# Side-chain changes in a minibinder against a cupin domain

The starting design was a 90-residue minibinder, modelled with its second and fourth helices lying against a cupin type-2 domain-containing protein.

Target sequence: MSTSITNDFETRRYRLADVAKKGDVATRTPIYSTDSTSGVVWVLKPGQEIKPHGHAKADDIWICIQGEGVFYPTPNEQRPITKGDIIVSAKGMCHGMKNTGTEDFIFVGILAPVPADYFPIEG

Starting design: QTLVEIARTNSPAGFRVREAVYEVIDRKLFFLQLRYEKLEFQGKLSREELEFHLGKVEEYISIAEGYALSDALIERLKQFRKAVREALAQ

The two are predicted to dock like this:
Amino acid sequence: MSTSITNDFETRRYRLADVAKKGDVATRTPIYSTDSTSGVVWVLKPGQEIKPHGHAKADDIWICIQGEGVFYPTPNEQRPITKGDIIVSAKGMCHGMKNTGTEDFIFVGILAPVPADYFPIEG
Amino acid sequence: QTLVEIARTNSPAGFRVREAVYEVIDRKLFFLQLRYEKLEFQGKLSREELEFHLGKVEEYISIAEGYALSDALIERLKQFRKAVREALAQ
């Protein structure tokens, strides 16, 4: 089974309605991956949270599609965010958010570049 | 000293091991889910494919718990396992 994006247009097109899944916790659904970048959609029901974190080996670009909430630029700071915001968290920058609104918060996250580093898992 | 033993220490080395293994497991989950989404879109999530995905996510959960990885990652892994289990029960 291939997950590759090819020159066939239908392998290059995604619709948010098809990939934007939600659940009992903040939900990340992969959209695509290439050698250079990857994309996910996040859906958070009201009150759901992505806790402050950092240390990605890449930039994490959030494109906010729907809703309103607060973003965590540091573990101790909250800034309002809403549909239409584009938020860039460069390598090592703190990021997270909480849906403080009344509808689902939806954003597309793009990781660039994609790390190819795998570490052995030994036990 | 094994990587698991190092990971479970409250030390800079333990933290670095947990970070590295987190990245590996999170990427494995990402690609497992991506595969799942593609098969689901194509109407090709057979029972055999569902059992494959269940086995893989169970393996990833076992590793994540063994290395004492973050609650957030384990929660995402278990969320996916629940979705697969529900699909198998159909």
């Amino acid at each position: 089974m291939s997950t590759s994006i090819t020159n066939d247009f239908e392998t290059r097109r995604y619709r948010l309605a098809d990939v934007a899944k939600k659940g009992d916790v903040a939900t990340r659904t992969p959209i695509y991956s290439t050698d250079s970048t990857s994309g996910v959609v996040w859906v958070l029901k009201p009150g759901q949270e992505i806790k402050p974190h950092g240390h990605a080996k890449a930039d994490d670009i959030w494109i906010c599609i729907q809703g309103e909430g607060v973003f965590y630029p540091t573990p101790n700071e909250q800034r309002p965010i809403t549909k239409g915001d584009i938020i860039v968290s460069a390598k090592g920058m703190c990021h997270g958010m909480k849906n403080t609104g009344t509808e689902d918060f939806i954003f597309v996250g793009i990781l660039a570049p994609v790390p190819a580093d795998y570490f052995p898992i030994e036990g | 000293q094994t990587l698991v033993e190092i990971a479970r220490t409250n030390s800079p080395a333990g933290f670095r091991v947990r970070e590295a293994v987190y990245e590996v497991i999170d990427r494995k989950l990402f690609f497992l889910q991506l595969r799942y989404e593609k098969l689901e879109f194509q109407g090709k999530l057979s029972r055999e494919e569902l059992e494959f995905h269940l086995g893989k996510v169970e393996e990833y959960i076992s590793i994540a718990e063994g290395y004492a990885l973050s609650d957030a990652l384990i929660e995402r892994l278990k969320q996916f396992r629940k979705a697969v289990r529900e699909a198998l029960a159909q």

On helix 2, binder F30, Q33 and L34 gathered around target P30, while D26 formed a salt bridge with target R28, and E37 and E40 paired with target K21. Helix 4 followed target residues D24 to R28 through binder E75, R76, Q79 and K82. Structures and outcomes alike were computed rather than measured, with each change judged from its predicted interface. Every variant was compared with the template, the best design up to that point.

## 1. Position 30

Changing F to I at position 30 was predicted to be very harmful. The phenylalanine had rested on target P30, S33, S38 and V40, and with isoleucine the binder could not be placed reliably. The starting interface may have depended on the reach of the ring.

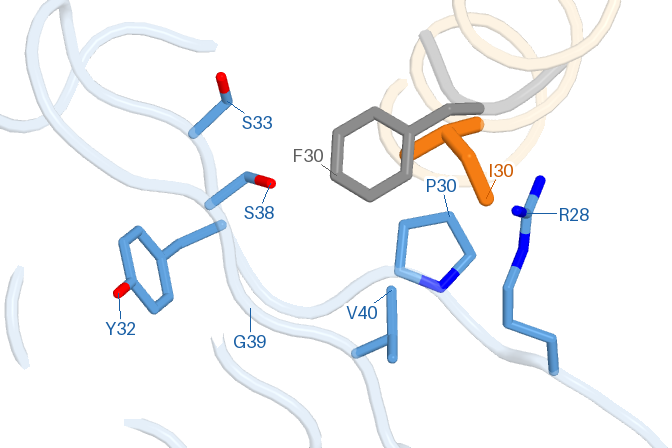
F to I at position 30, overlaid on the template's pose, with the old side chain gray, the new one orange and target residues including P30, S33 and V40 blue. Dashes in these pictures mark polar contacts in a single prediction; a bond that most other predictions lack is treated as absent in the text.

## 2. Position 75

With E to F at position 75, predicted affinity fell sharply. The glutamate on helix 4 had lain against target V25. An aromatic ring might seem a good partner for valine, but the variant had no dependable binding arrangement from which to read a cause.

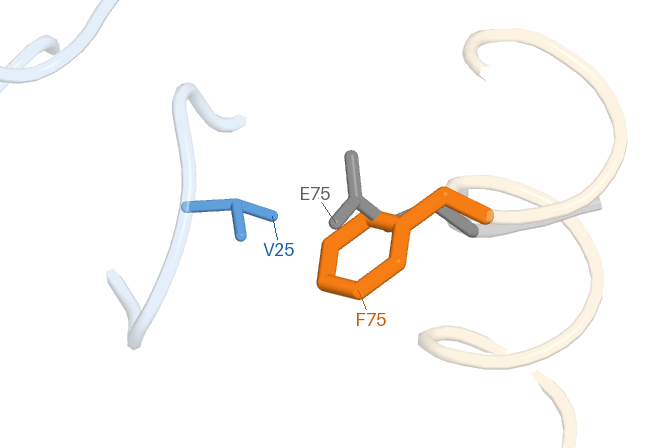
E to F at position 75, beside target V25.

## 3. Positions 19 and 30

Combining E to Q at position 19 with F to I at position 30 left the variant far behind in the prediction. Binder E19 had made no lasting target contact, and the binder's placement again became uncertain. The change at position 30 had been enough to cause this alone, so little could be learned about the glutamine.

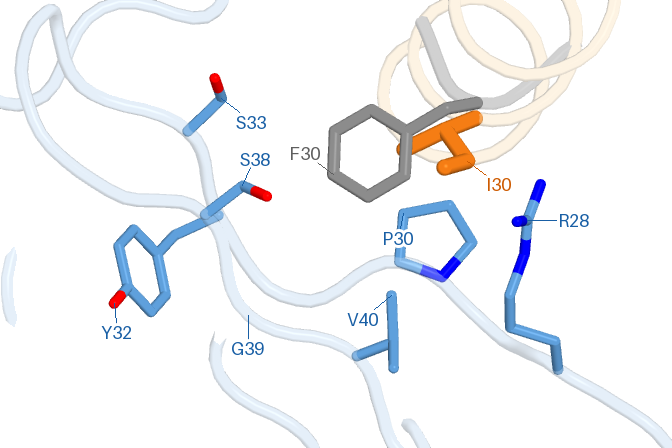
F to I at position 30, overlaid on the template's pose near target P30, S33, S38 and V40.

## 4. Positions 70 and 76

The variant with S to P at position 70 and R to Q at position 76 was predicted to bind better, and became the template. Binder R76 had held a positive charge close to target R28, whereas glutamine hydrogen-bonded to the backbone of target A26 and R28. Nearby, binder Q79 gained contact with target G23 and a hydrogen bond to the backbone of target D24.

Relief of charge repulsion was a plausible explanation. Position 70 made no steady contact before or after, but proline may have stiffened its loop, and the two effects were not separated.

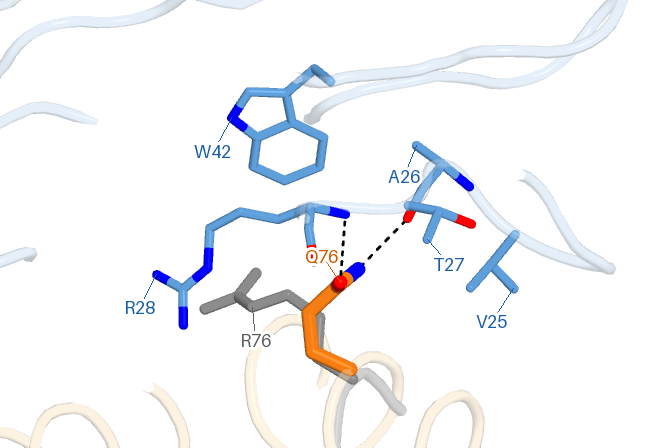
R to Q at position 76, with target A26, R28 and W42.

## 5. Position 82

K to Y at position 82 was expected to reduce affinity. The lysine had formed a salt bridge with target D24, while the uncharged tyrosine found no stable partner. This acidic spot on a target loop appeared to prefer a positive charge.

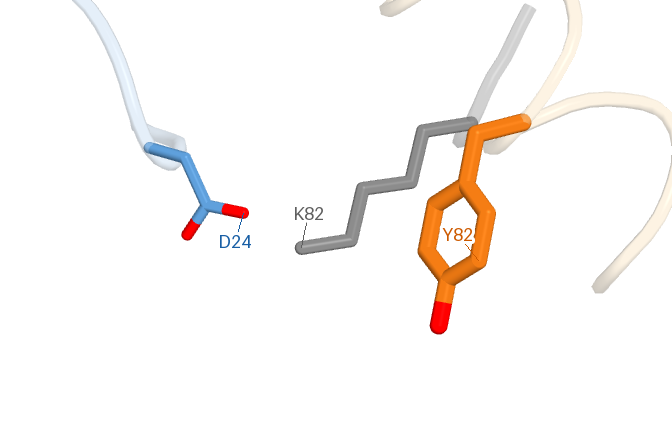
K to Y at position 82, with target D24.

## 6. Position 72

Predicted affinity rose with A to M at position 72, and the change was kept. Alanine had made no consistent contact from this site on helix 4, but methionine reached target W42, H53 and Y118. Its long, flexible, nonpolar side chain probably filled space among these rings that a methyl group left empty.

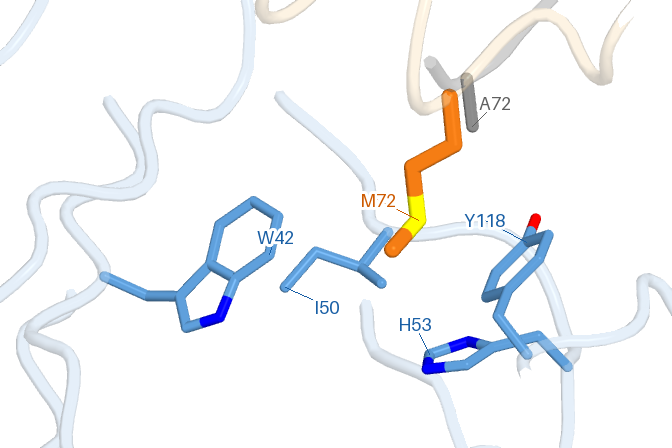
A to M at position 72, with target W42, I50, H53 and Y118.

## 7. Position 30

On the current template, F to I at position 30 came out ahead in the prediction and was carried forward. Phenylalanine had touched target P30, Y32, S33, S38 and V40, whereas isoleucine sat against target R28 and P30. Binder L34 also lost contact with target I31, and binder E37 lost its salt bridge to target K21.

These losses did not explain the gain. Since the same change had been very harmful in the starting design's prediction, binder P70, M72 and Q76 may have anchored the complex enough for a smaller residue to fit favorably.

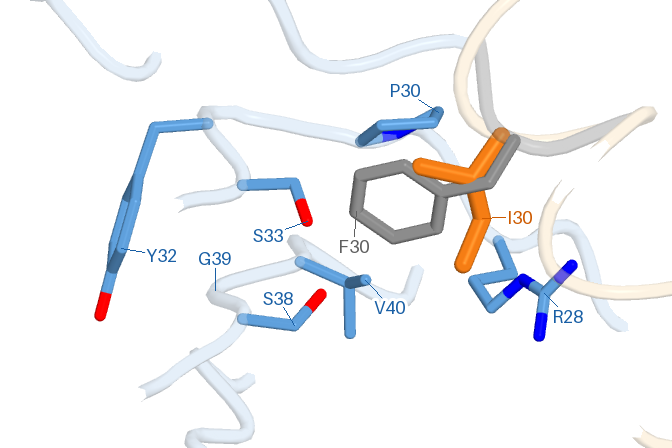
F to I at position 30, with target R28, P30, Y32, S33 and V40.

## 8. Positions 19 and 83

Together, E to Q at position 19 and A to E at position 83 were expected to enhance affinity, and both entered the template. Binder E19 had by now come close to the like charge of target D117; the neutral glutamine only grazed target D117, Y118 and F119. At position 83, where alanine had lacked a partner, glutamate formed a salt bridge with target K21. Removing a repulsion, adding an attraction or both could have accounted for the result.

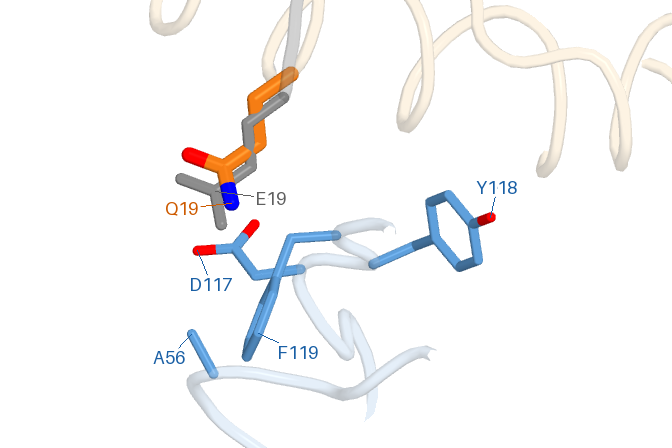
E to Q at position 19, near target D117, Y118 and F119.

## 9. Positions 31 and 76

A variant carrying F to Y at position 31 and Q to E at position 76 was predicted to bind far worse. Binder F31 had leaned on target S33, but tyrosine merely brushed target M1, S2 and S33. Glutamate gained a salt bridge with target R28 while giving up the glutamine's contact with target W42 and its hydrogen bonds to the target backbone. Unlike an amide, a carboxylate cannot donate a hydrogen bond, which may have mattered, although the tyrosine could also have been responsible.

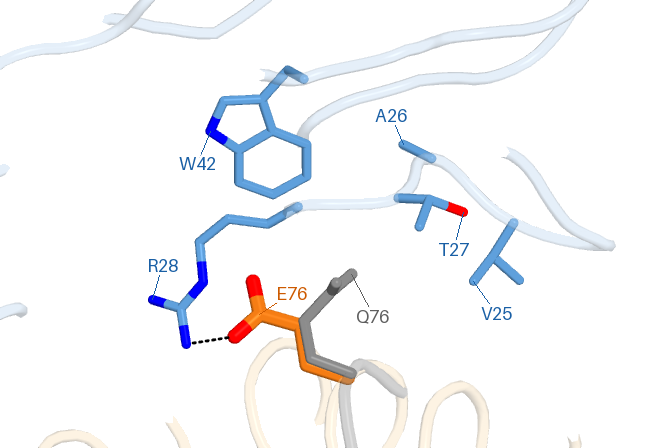
Q to E at position 76, with target A26, R28 and W42.

## 10. Position 37

E to N at position 37 was predicted to be harmless but of no clear benefit, so the template stood. Glutamate had only skimmed target V19, K21, T29 and P30. Asparagine hydrogen-bonded to target K21, and binder L34 picked up target T3. The new bond may simply have offset the loss of a loose charge attraction.

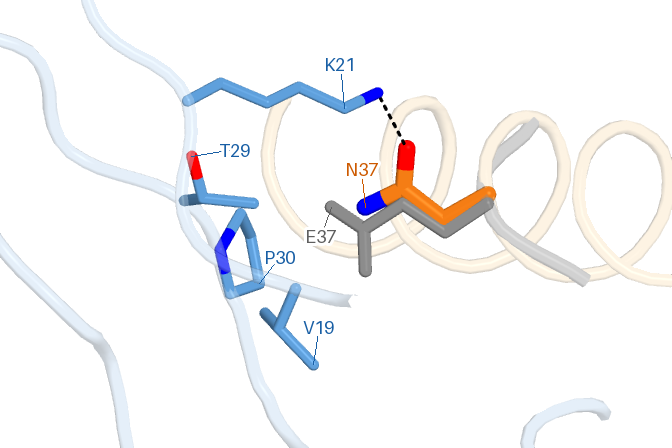
E to N at position 37, with target V19, K21, T29 and P30.

## 11. Positions 2 and 84

T to S at position 2 and V to I at position 84 left predicted affinity about level, and neither was kept. Both were conservative changes, in the opening loop and helix 4 respectively, at sites that engaged the target neither before nor after.

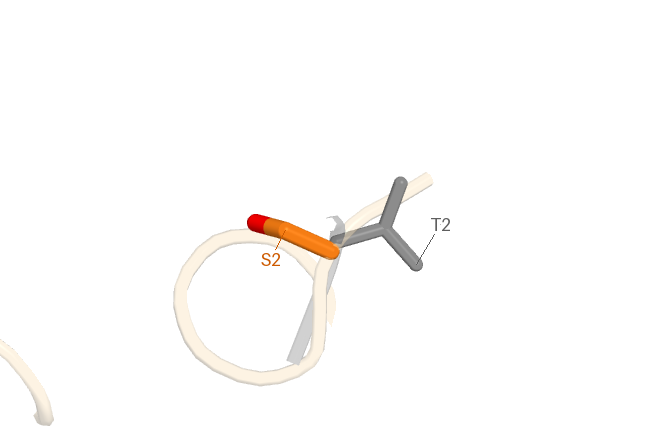
T to S at position 2, with no target residue near enough to be drawn.

## 12. Position 29

With L to F at position 29, the variant came out roughly even in the prediction and was not adopted. Either side chain made only glancing contact with target R28, so the larger ring seemed to add little. Binder M72 lost its contact with target H53 at no evident net cost.

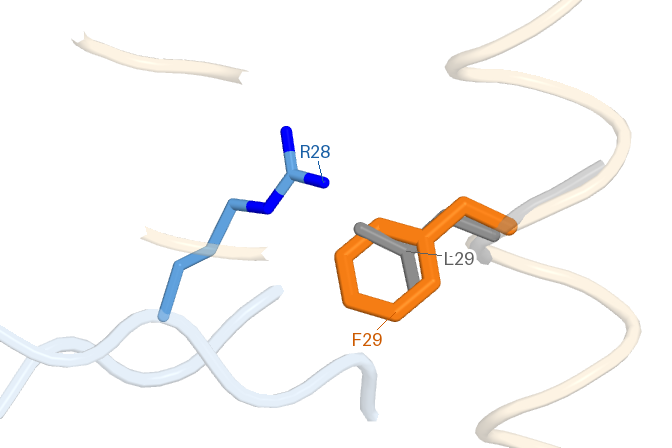
L to F at position 29, beside target R28.

## 13. Positions 34 and 40

Predicted affinity fell steeply with L to Y at position 34 and E to W at position 40. Leucine had nestled against target P30 and Y32, whereas tyrosine hydrogen-bonded to target S4. Tryptophan gave up the salt bridge to target K21 and found nothing in its place.

Elsewhere, binder E37 paired with target K21 and binder M72 met target W42, but binder F31 and Q79 lost their packing against target S33 and V25, respectively. The bulkier residues may have shifted the interface, though neither could be blamed individually.

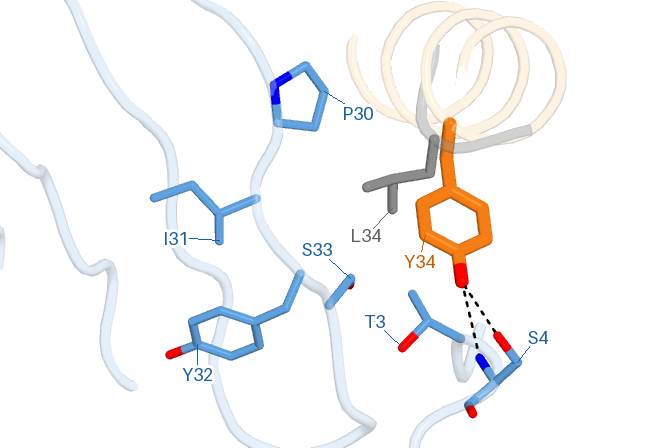
L to Y at position 34, with target S4, P30 and Y32.

## 14. Position 37

E to D at position 37 was expected to leave affinity much as it was, and the template was retained. The shorter aspartate turned a marginal contact into a salt bridge with target K21. That lysine already had binder E40 and E83 as partners, which may explain why neither aspartate nor asparagine added much alone.

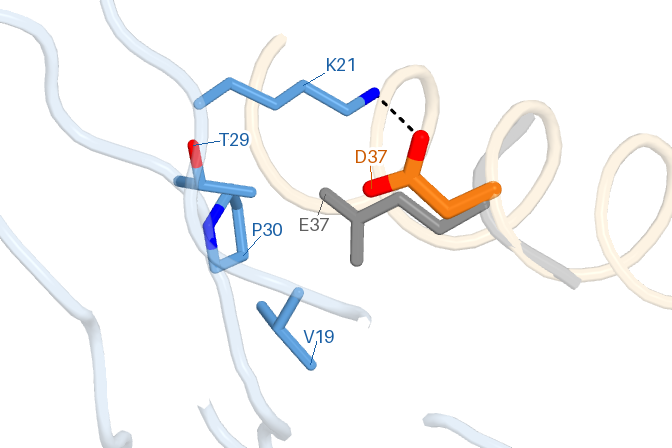
E to D at position 37, with target V19, K21, T29 and P30.

## 15. Position 22

Y to K at position 22 was predicted to be strongly harmful. The tyrosine on helix 2 had lain against target Y118, and lysine made no persistent contact. A flexible, charged side chain was probably a poor substitute for a broad ring on this aromatic surface.

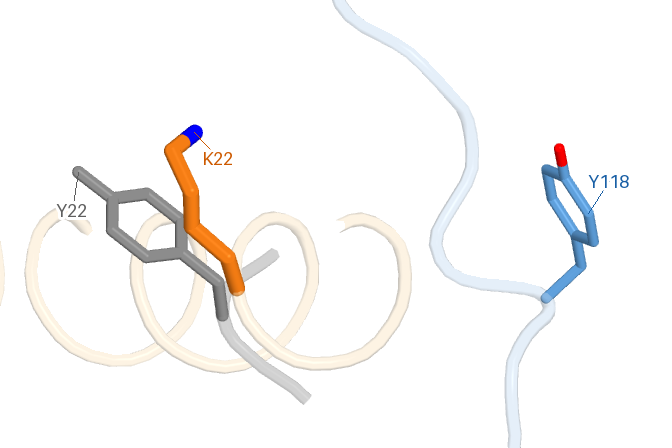
Y to K at position 22, beside target Y118.

## 16. Positions 29 and 37

Pairing L to F at position 29 with E to N at position 37 gave a variant predicted to bind better, and both changes were kept. As before, binder F29 only brushed target R28, and N37 replaced the glutamate's faint contacts with a hydrogen bond to target K21. Further along helix 2, binder Q19 gained a hydrogen bond to target D117, Y22 met that same residue, and E23 reached target K57. Binder M72 and K82 lost packing against target H53 and D24, respectively, although the latter salt bridge remained.

Neither change had helped alone on this same template. Together they may have subtly reseated the helix, since their local contacts did not explain the difference.

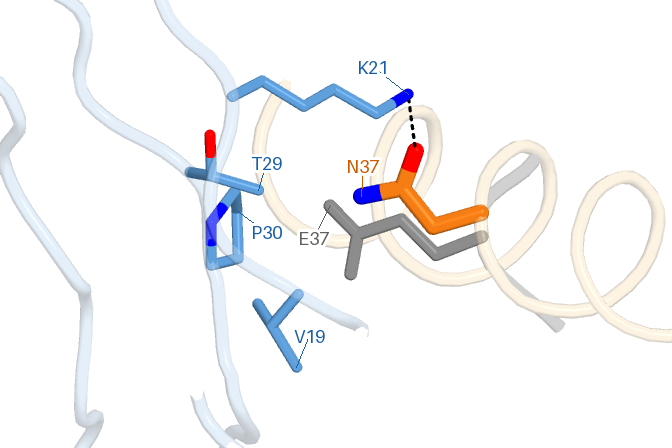
E to N at position 37, shown with target V19, K21, T29 and P30.

## The resulting design and what the predictions favored

Variant 16 was the best overall and was predicted to bind far better than the starting design. It carried Q19, F29, I30, N37, P70, M72, Q76 and E83.

Final sequence: QTLVEIARTNSPAGFRVRQAVYEVIDRKFIFLQLRYNKLEFQGKLSREELEFHLGKVEEYISIAEGYALPDMLIEQLKQFRKEVREALAQ

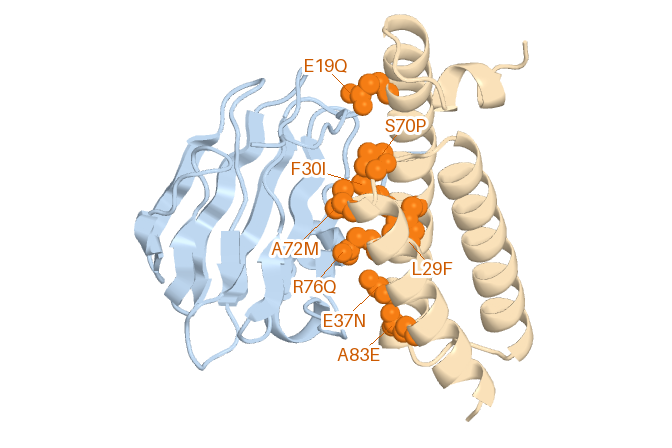
The whole final complex, with the target pale blue, the binder pale orange and side chains that differ from the start as orange spheres.

The predictions favored nonpolar packing in two regions. Around target P30 and Y32, this came from binder I30 and L34, flanked by F31, although isoleucine was preferred only after helix 4 and the loop before it had changed. At target Y118, it came from an aromatic ring at binder position 22 and a long nonpolar side chain at 72.

Around these patches, the favored designs matched the target's charges, with binder D26 facing target R28, K82 facing target D24, and E40 and E83 facing target K21. Neutral amides were favored at binder positions 19, 37 and 76, each in company with another change; those at 19 and 76 replaced like-charge encounters with hydrogen bonds.

The predictions argued against lysine at binder position 22, phenylalanine at 75 and tyrosine at 82, and against the binder pairs Y31 with E76 and Y34 with W40. Added bulk or a new salt bridge tended to fare poorly when it displaced an established contact, and was more promising where a small side chain had left the target out of reach.